# Redesigning a nanobody against a Lactococcus lactis DUF7736 protein

The target is a DUF7736 domain-containing protein from Lactococcus lactis, or possibly one domain of it: MTKIANNKLITKRDLAILTAYTGYMFGEFLDFHEYSEELLGHRIFTNEYKNIELTKKLHKCSKQDFLELHEKLIQEAEK

The starting binder is a nanobody of 122 residues: QVQLQESGGGSVQPGGSLTLSCAASGYTGKVPRSGWFRQAPGKENEGVAAIVAYNGRTTYADSVKGRFTISRDNAKDTVYLRMNSLKPEDTAIYYCASKYLNEEGDEVKRYWGQGTQVTVSS

A model of the two together, with the target as the first chain:
């Protein structure tokens, strides 16, 4: 019986990455909002999220974070 | 092409202090996030500290909270890690990494430095 010493719950940041990349809400809006401002490097007003161009930008800019998250999850699943 | 170069590593006694620097050169756009990672022999790479350029928010690994401080000088495009109360378990190669948003605003890539050795003698 092997305990997974590095098995971590999906973090708030991980959920925010999934939300930015997929466009579906996976966690809390505030965590997603914080990640989005970090990712794009400027303040985002809440009503801007209705703009499809912002959503497309978040999807494109979060891609590397999403791919890294996917790799992390695959590695955890193979333990 | 962005190049990151760490400096400031070395050997210190337990309880000592060091400040690492990470200077960026080459083409740069916005740098949304910068951070420090470390890898000790036989261990996986771990995140140590990160700073968000937009609002200056910082995060730290639990093992270094209260002892290490990350900061960024935007004018010099340089990230610092001030390390106090150093312990033997802090011995590692320290890497800086920064995320860059391209000019088009539609791609963020992470770049890594070559690393600098920190040794805390017991």
């Amino acid at each position: 019986m092997t305990k997974i010493a590095n098995n971590k719950l999906i973090t708030k940041r991980d959920l925010a990455i999934l939300t930015a990349y997929t466009g579906y809400m996976f966690g809390e809006f505030l965590d997603f909002h914080e990640y989005s401002e970090e990712l794009l490097g400027h303040r985002i007003f809440t009503n801007e999220y209705k703009n499809i161009e912002l959503t497309k930008k978040l999807h494109k800019c979060s891609k590397q974070d999403f791919l890294e998250l996917h790799e992390k999850l695959i590695q955890e699943a193979e333990k | 092409q962005v190049q990151l170069q760490e400096s400031g590593g070395g050997s210190v006694q337990p309880g000592g202090s060091l400040t690492l620097s990470c200077a960026a050169s080459g083409y740069t756009g916005k740098v949304p996030r910068s951070g420090w990672f470390r890898q000790a022999p036989g261990k996986e790479n771990e995140g140590v500290a990160a700073i968000v350029a937009y609002n200056g928010r910082t995060t730290y690994a639990d093992s270094v909270k209260g002892r290490f401080t990350i900061s960024r000088d935007n004018a010099k495009d340089t990230v610092y890690l001030r390390m106090n109360s150093l312990k033997p378990e802090d011995t590692a190669i320290y890497y800086c990494a920064s995320k860059y948003l391209n000019e088009e605003g539609d791609e963020v890539k992470r770049y890594w430095g070559q690393g600098t050795q920190v040794t805390v003698s017991s």

The site centres on the target's helical residues E34 to L40, the following loop from G41 to R43, and a second helical stretch from K57 to E68. It mixes acidic side chains with a nonpolar patch at L39, L40 and C61. Numbering runs sequentially along each chain, with no antibody scheme.

All three of the nanobody's binding loops, or CDRs, take part. Its R33, R57, K99 and R110 form salt bridges with the target's E38, E34, D65 and E68, respectively, while its P32, V52, Y54 and V108 supply packing. All structures and binding effects here are computed, and none is measured. Each mutant is made from, and compared with, the best design so far, called the parent sequence.

Mutant 1. Following swaps of Y to R at position 54 and L to Y at position 101, predicted affinity decreases sharply. In the parent, Y54 of CDR2 lies against the target's E37, G41, H42 and R43, while L101 of CDR3 grazes the target's L40 and C61. Arginine might be repelled by the target's R43, but the mutant yields no reliable bound structure, so neither swap can be singled out.

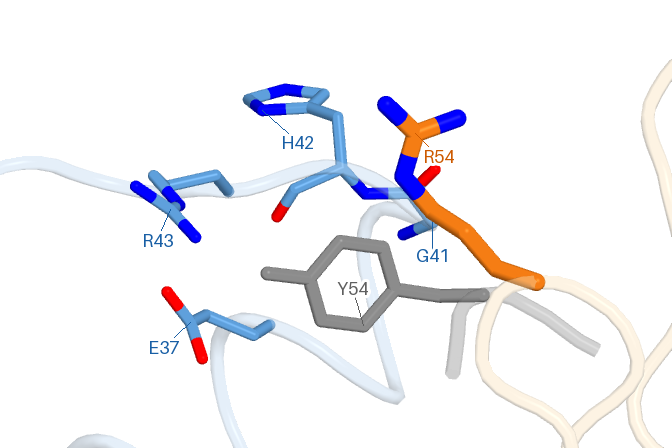
Y to R at position 54, overlaid on the parent's pose, with the old side chain gray, the new one orange and target residues E37, G41, H42 and R43 blue. These views use one predicted model apiece and draw its polar contacts as dashes; the discussion ignores those that don't recur across predictions.

Mutant 2. With R to D at position 33 and L to R at position 101 in place, the binder is predicted to fall far short of the parent sequence. R33, in CDR1, pairs with the target's E38, and aspartate would set one negative charge against another. That explanation is an inference, since the complex cannot be modelled with confidence.

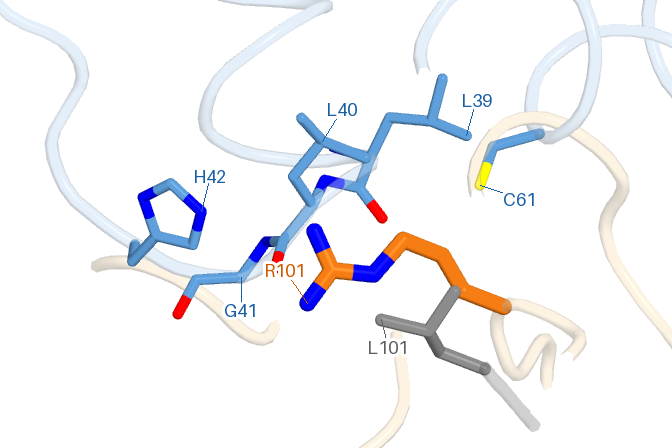
L to R at position 101, overlaid on the parent's pose, with target residues L39 to H42 and C61.

Mutant 3. For the mutant with Y to L at position 54 and G to D at position 105, predicted binding strength grows. Leucine keeps the packing against the target's E37, G41 and H42 but gives up R43. D105 only brushes the target's K60. Elsewhere, the binder's K30 gains a hydrogen bond to the backbone of target L40, and the binder's D106 settles against target K57, so the benefit may be indirect. Both swaps are carried forward.

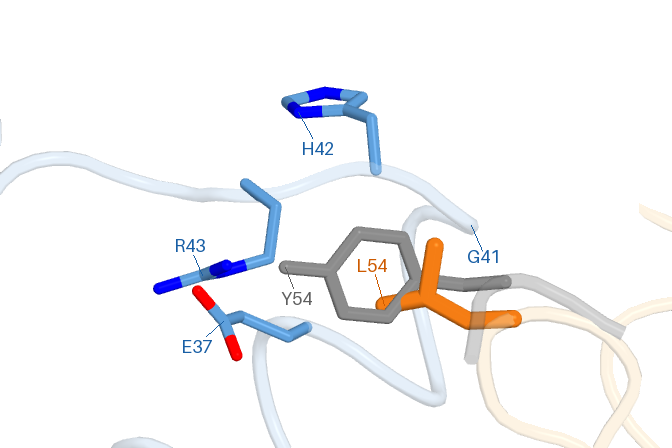
Y to L at position 54, with target residues E37, G41, H42 and R43.

Mutant 4. After R to W at position 33 and R to P at position 110, computed affinity drops steeply. No dependable binding arrangement emerges. The swaps remove the salt-bridge partners of the target's E38 and E68, and proline may also disturb the backbone hydrogen bond from position 110 to the target's Q64.

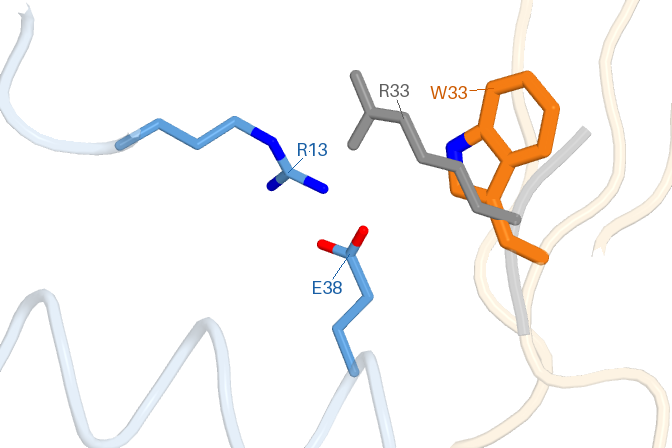
R to W at position 33, with target residues R13 and E38.

Mutant 5. With L to Y at position 54 and L to M at position 101, the binder is expected to roughly match the parent sequence. Tyrosine reaches the target's R43 again and hydrogen bonds to its backbone, while methionine rests on the target's L40, as leucine does in the parent. The added contacts bring no clear net gain, and the parent stays.

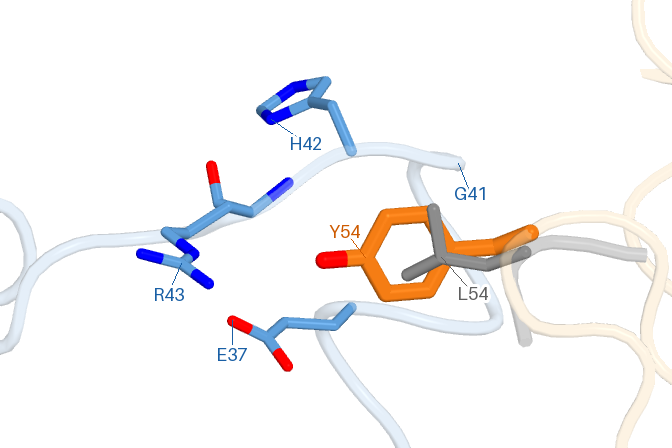
L to Y at position 54, with target residues E37, G41, H42 and R43.

Mutant 6. For P to E at position 32 combined with R to Y at position 33, modelled binding strength shrinks drastically. In the parent, P32 sits against the target's L39. The mutant's placement is uncertain, but adding an acid near the target's E38 while removing that residue's positive partner is plausibly costly.

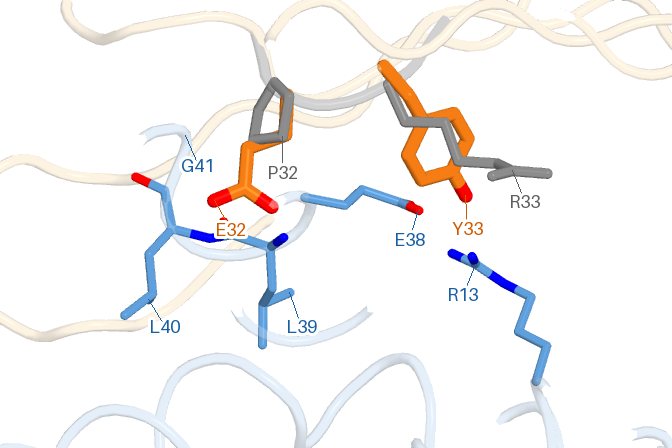
P to E at position 32 and R to Y at position 33, overlaid on the parent's pose, with target residues R13 and E38 to G41.

Mutant 7. Following P to T at position 32, predicted affinity increases. Threonine makes only light contact with the target's E38 and L39, but the neighbouring binder residue R33 now packs against E38 as well as pairing with its charge. Releasing proline's backbone constraint may let the loop seat that arginine better. This swap joins the parent sequence.

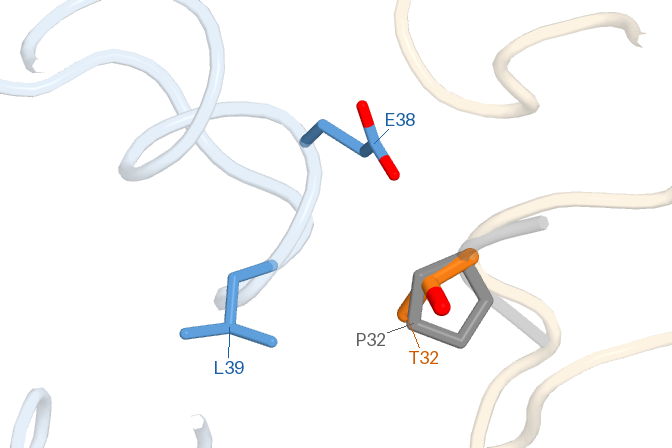
P to T at position 32, with target residues E38 and L39.

Mutant 8. With R to Q at position 57 and V to Y at position 108, the binder is predicted to underperform the parent sequence. Neutral glutamine loses the salt bridge to the target's E34. Tyrosine covers the target's L39 and C61 as valine does, and the binder's D105 adds a backbone hydrogen bond to target K60. The lost charge pair is a likely cause, though the larger ring may contribute.

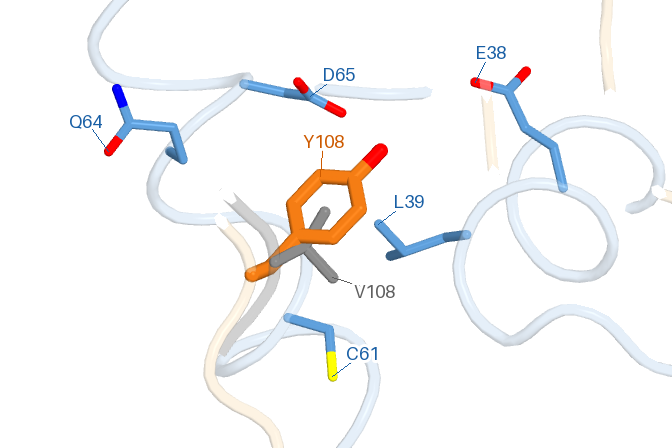
V to Y at position 108, with target residues E38, L39, C61, Q64 and D65.

Mutant 9. For R to N at position 33 with V to A at position 108, computed binding strength shrinks greatly. Asparagine offers the target's E38 a hydrogen bond in place of a salt bridge and packing. Alanine still meets the target's C61 but no longer reaches L39. New links from the binder's D105 and R110 to the target's K60 and D65 apparently cannot compensate.

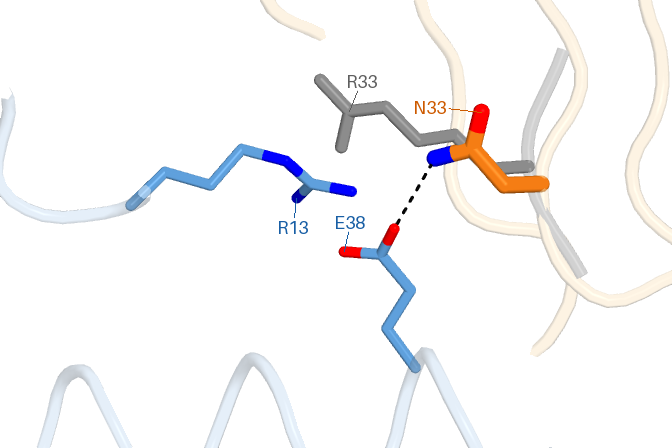
R to N at position 33, with target residues R13 and E38.

Mutant 10. After R to H at position 33 and V to R at position 108, modelled affinity decreases sharply. Histidine hardly reaches the target's E38, and the binder's R57 abandons target E34 to pair with E38 instead. R108 gains a salt bridge to target D65 and a hydrogen bond to the backbone of target C61, but the binder's R110 loses its bond to target Q64. The rearranged network seems a poor substitute for the original.

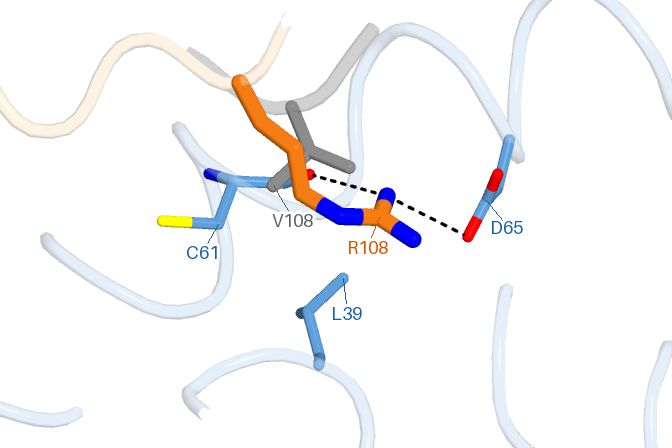
V to R at position 108, with target residues L39, C61 and D65.

Mutant 11. With T to M at position 32 and R to H at position 33, the binder is expected to trail the parent sequence by a wide margin. There is no trustworthy complex to inspect. Histidine is shorter than arginine and mostly neutral, so it probably serves the target's E38 poorly, while methionine's part is unknown.

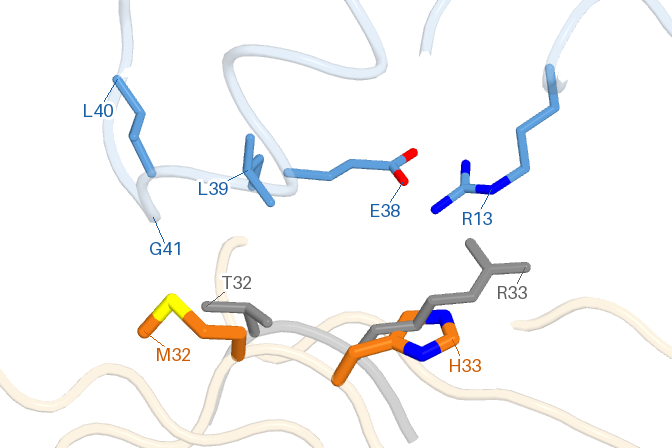
T to M at position 32 and R to H at position 33, with target residues R13 and E38 to G41.

Mutant 12. For R to Q at position 33 with L to S at position 54, predicted binding strength falls steeply. No convincing bound structure results. Glutamine lacks the charge to pair with the target's E38, and serine is probably too small and polar to replace leucine against the target's E37, G41 and H42.

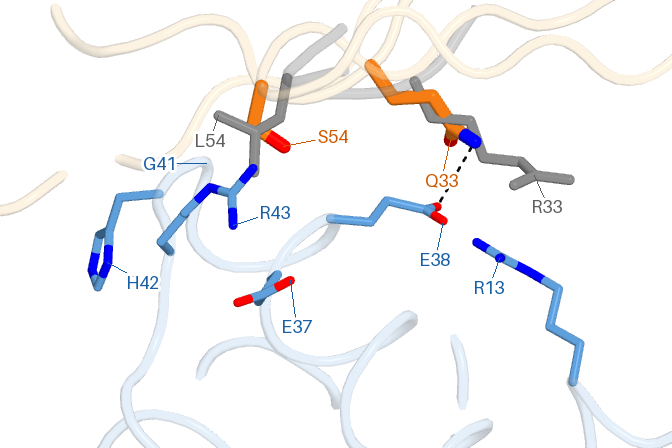
R to Q at position 33 and L to S at position 54, with target residues R13, E37, E38 and G41 to R43.

Mutant 13. Following E to D at position 104 and D to K at position 105, computed affinity increases. Neither new CDR3 residue makes lasting contact with the target, and D105's faint touch on target K60 is gone, so contacts do not explain the gain. A less negative loop might suit the site's many acids. Both swaps are carried forward.

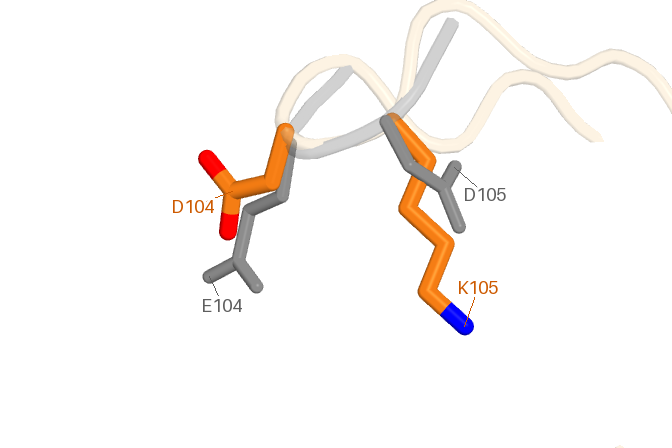
E to D at position 104 and D to K at position 105, with no target residue near enough to draw.

Mutant 14. With L to Y at position 54 and L to Q at position 101, the binder is predicted to underperform the parent sequence. Tyrosine makes the same contacts as in mutant 5, but glutamine only skims the target's L39, L40 and K57, losing leucine's packing on L40. Methionine keeps that packing in mutant 5, which suggests that position 101 prefers a nonpolar side chain, although the two mutants have different parents.

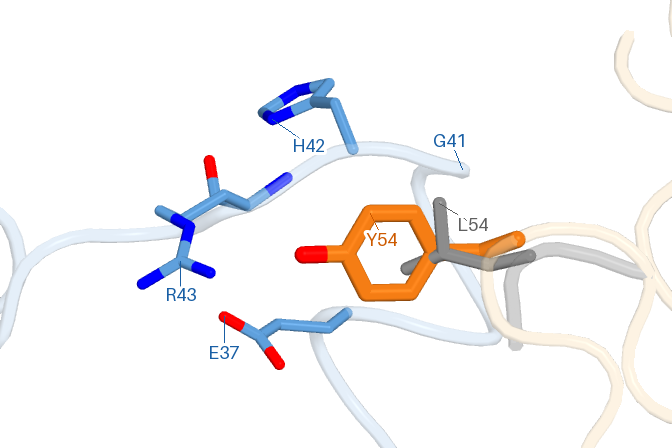
L to Y at position 54, with target residues E37, G41, H42 and R43.

Mutant 15. For K to N at position 30 with T to N at position 32, modelled binding strength shrinks greatly. In the current parent, K30 lies against the target's G41 and hydrogen bonds to its backbone, whereas N30 holds no steady contact. N32 bonds to the backbone of target L39 and the binder's K99 gains a salt bridge to target E68, but the binder's R33 stops packing on target E38. The CDR1 losses appear to outweigh the gains.

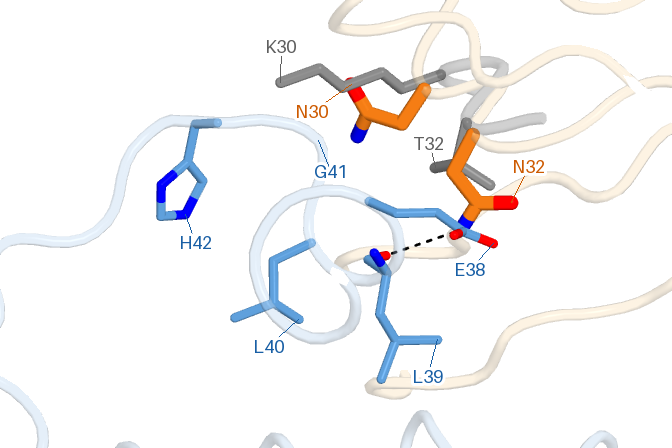
K to N at position 30 and T to N at position 32, with target residues E38 to H42.

Mutant 16. After K to Y at position 30 and T to R at position 32, predicted affinity drops sharply. R32 spreads over the target's L39, L40 and G41, hydrogen bonding to the leucines' backbone. Yet position 30 again lets go, and the binder's R33 and L101 lose their packing on target E38 and L40. Closer engagement at position 32 may displace useful neighbours, though this cannot be separated from the loss of K30.

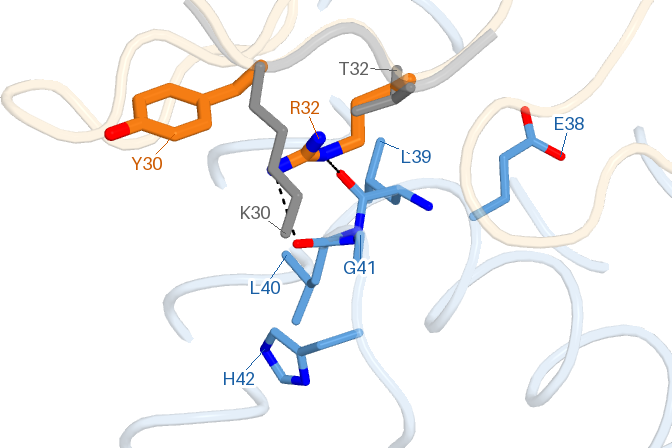
K to Y at position 30 and T to R at position 32, with target residues E38 to H42.

Mutant 17. With L to T at position 54, the binder is expected to bind more weakly than the parent sequence. Threonine keeps the contact with the target's G41 but loses E37 and H42. This lone swap suggests that position 54 needs enough reach to span all three.

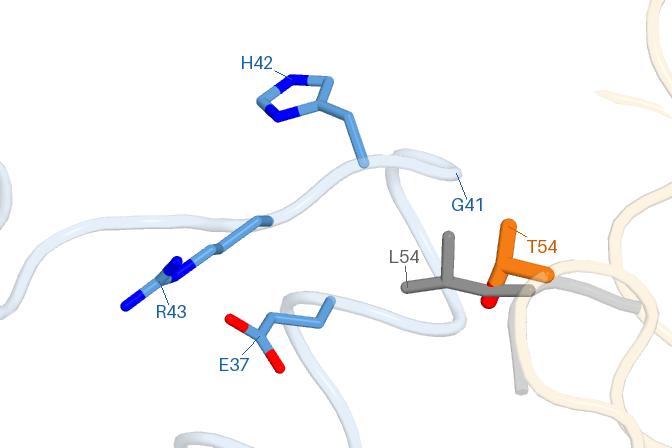
L to T at position 54, with target residues E37, G41, H42 and R43.

The best design overall is mutant 13, which has a confidently modelled interface and is predicted to bind far better than the start. Its net swaps are P to T at position 32, Y to L at position 54, E to D at position 104 and G to K at position 105.

Its sequence is: QVQLQESGGGSVQPGGSLTLSCAASGYTGKVTRSGWFRQAPGKENEGVAAIVALNGRTTYADSVKGRFTISRDNAKDTVYLRMNSLKPEDTAIYYCASKYLNEDKDEVKRYWGQGTQVTVSS

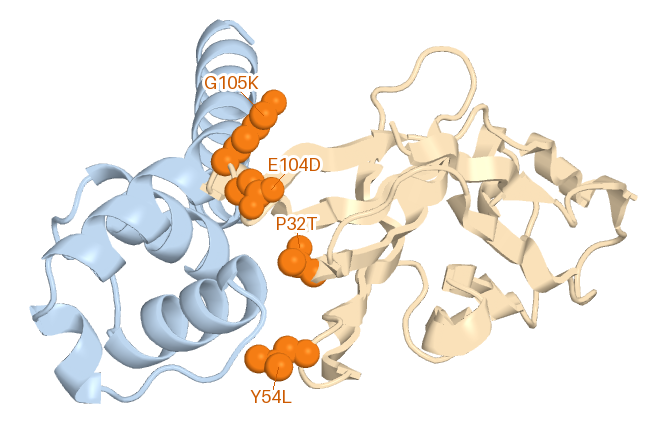
The whole final complex, with the target pale blue, the binder pale orange and the side chains that differ from the start as orange spheres.

For this target, the predictions favor positive side chains facing its acids. The strongest case is the binder's R33 against target E38, despite the like charge of target R13 nearby. Every mutant that replaces it fares far worse, though each also carries a second swap. The binder's R57 against target E34 and R110 against target E68 look worth keeping on thinner evidence, and its K99, never swapped, pairs with target D65.

Around those charges, the predictions favor nonpolar packing: leucine at position 54 across the target's E37, G41 and H42, leucine or perhaps methionine at 101 on target L40, and valine at 108 on target L39 and C61. In CDR1 they favor lysine at 30, reaching the target's backbone, and an unobtrusive threonine at 32. In CDR3 they favor aspartate at 104 together with lysine at 105, even without direct contact. They argue against removing arginine at 33, putting a small polar residue at 54, and buying new hydrogen bonds at the cost of established packing.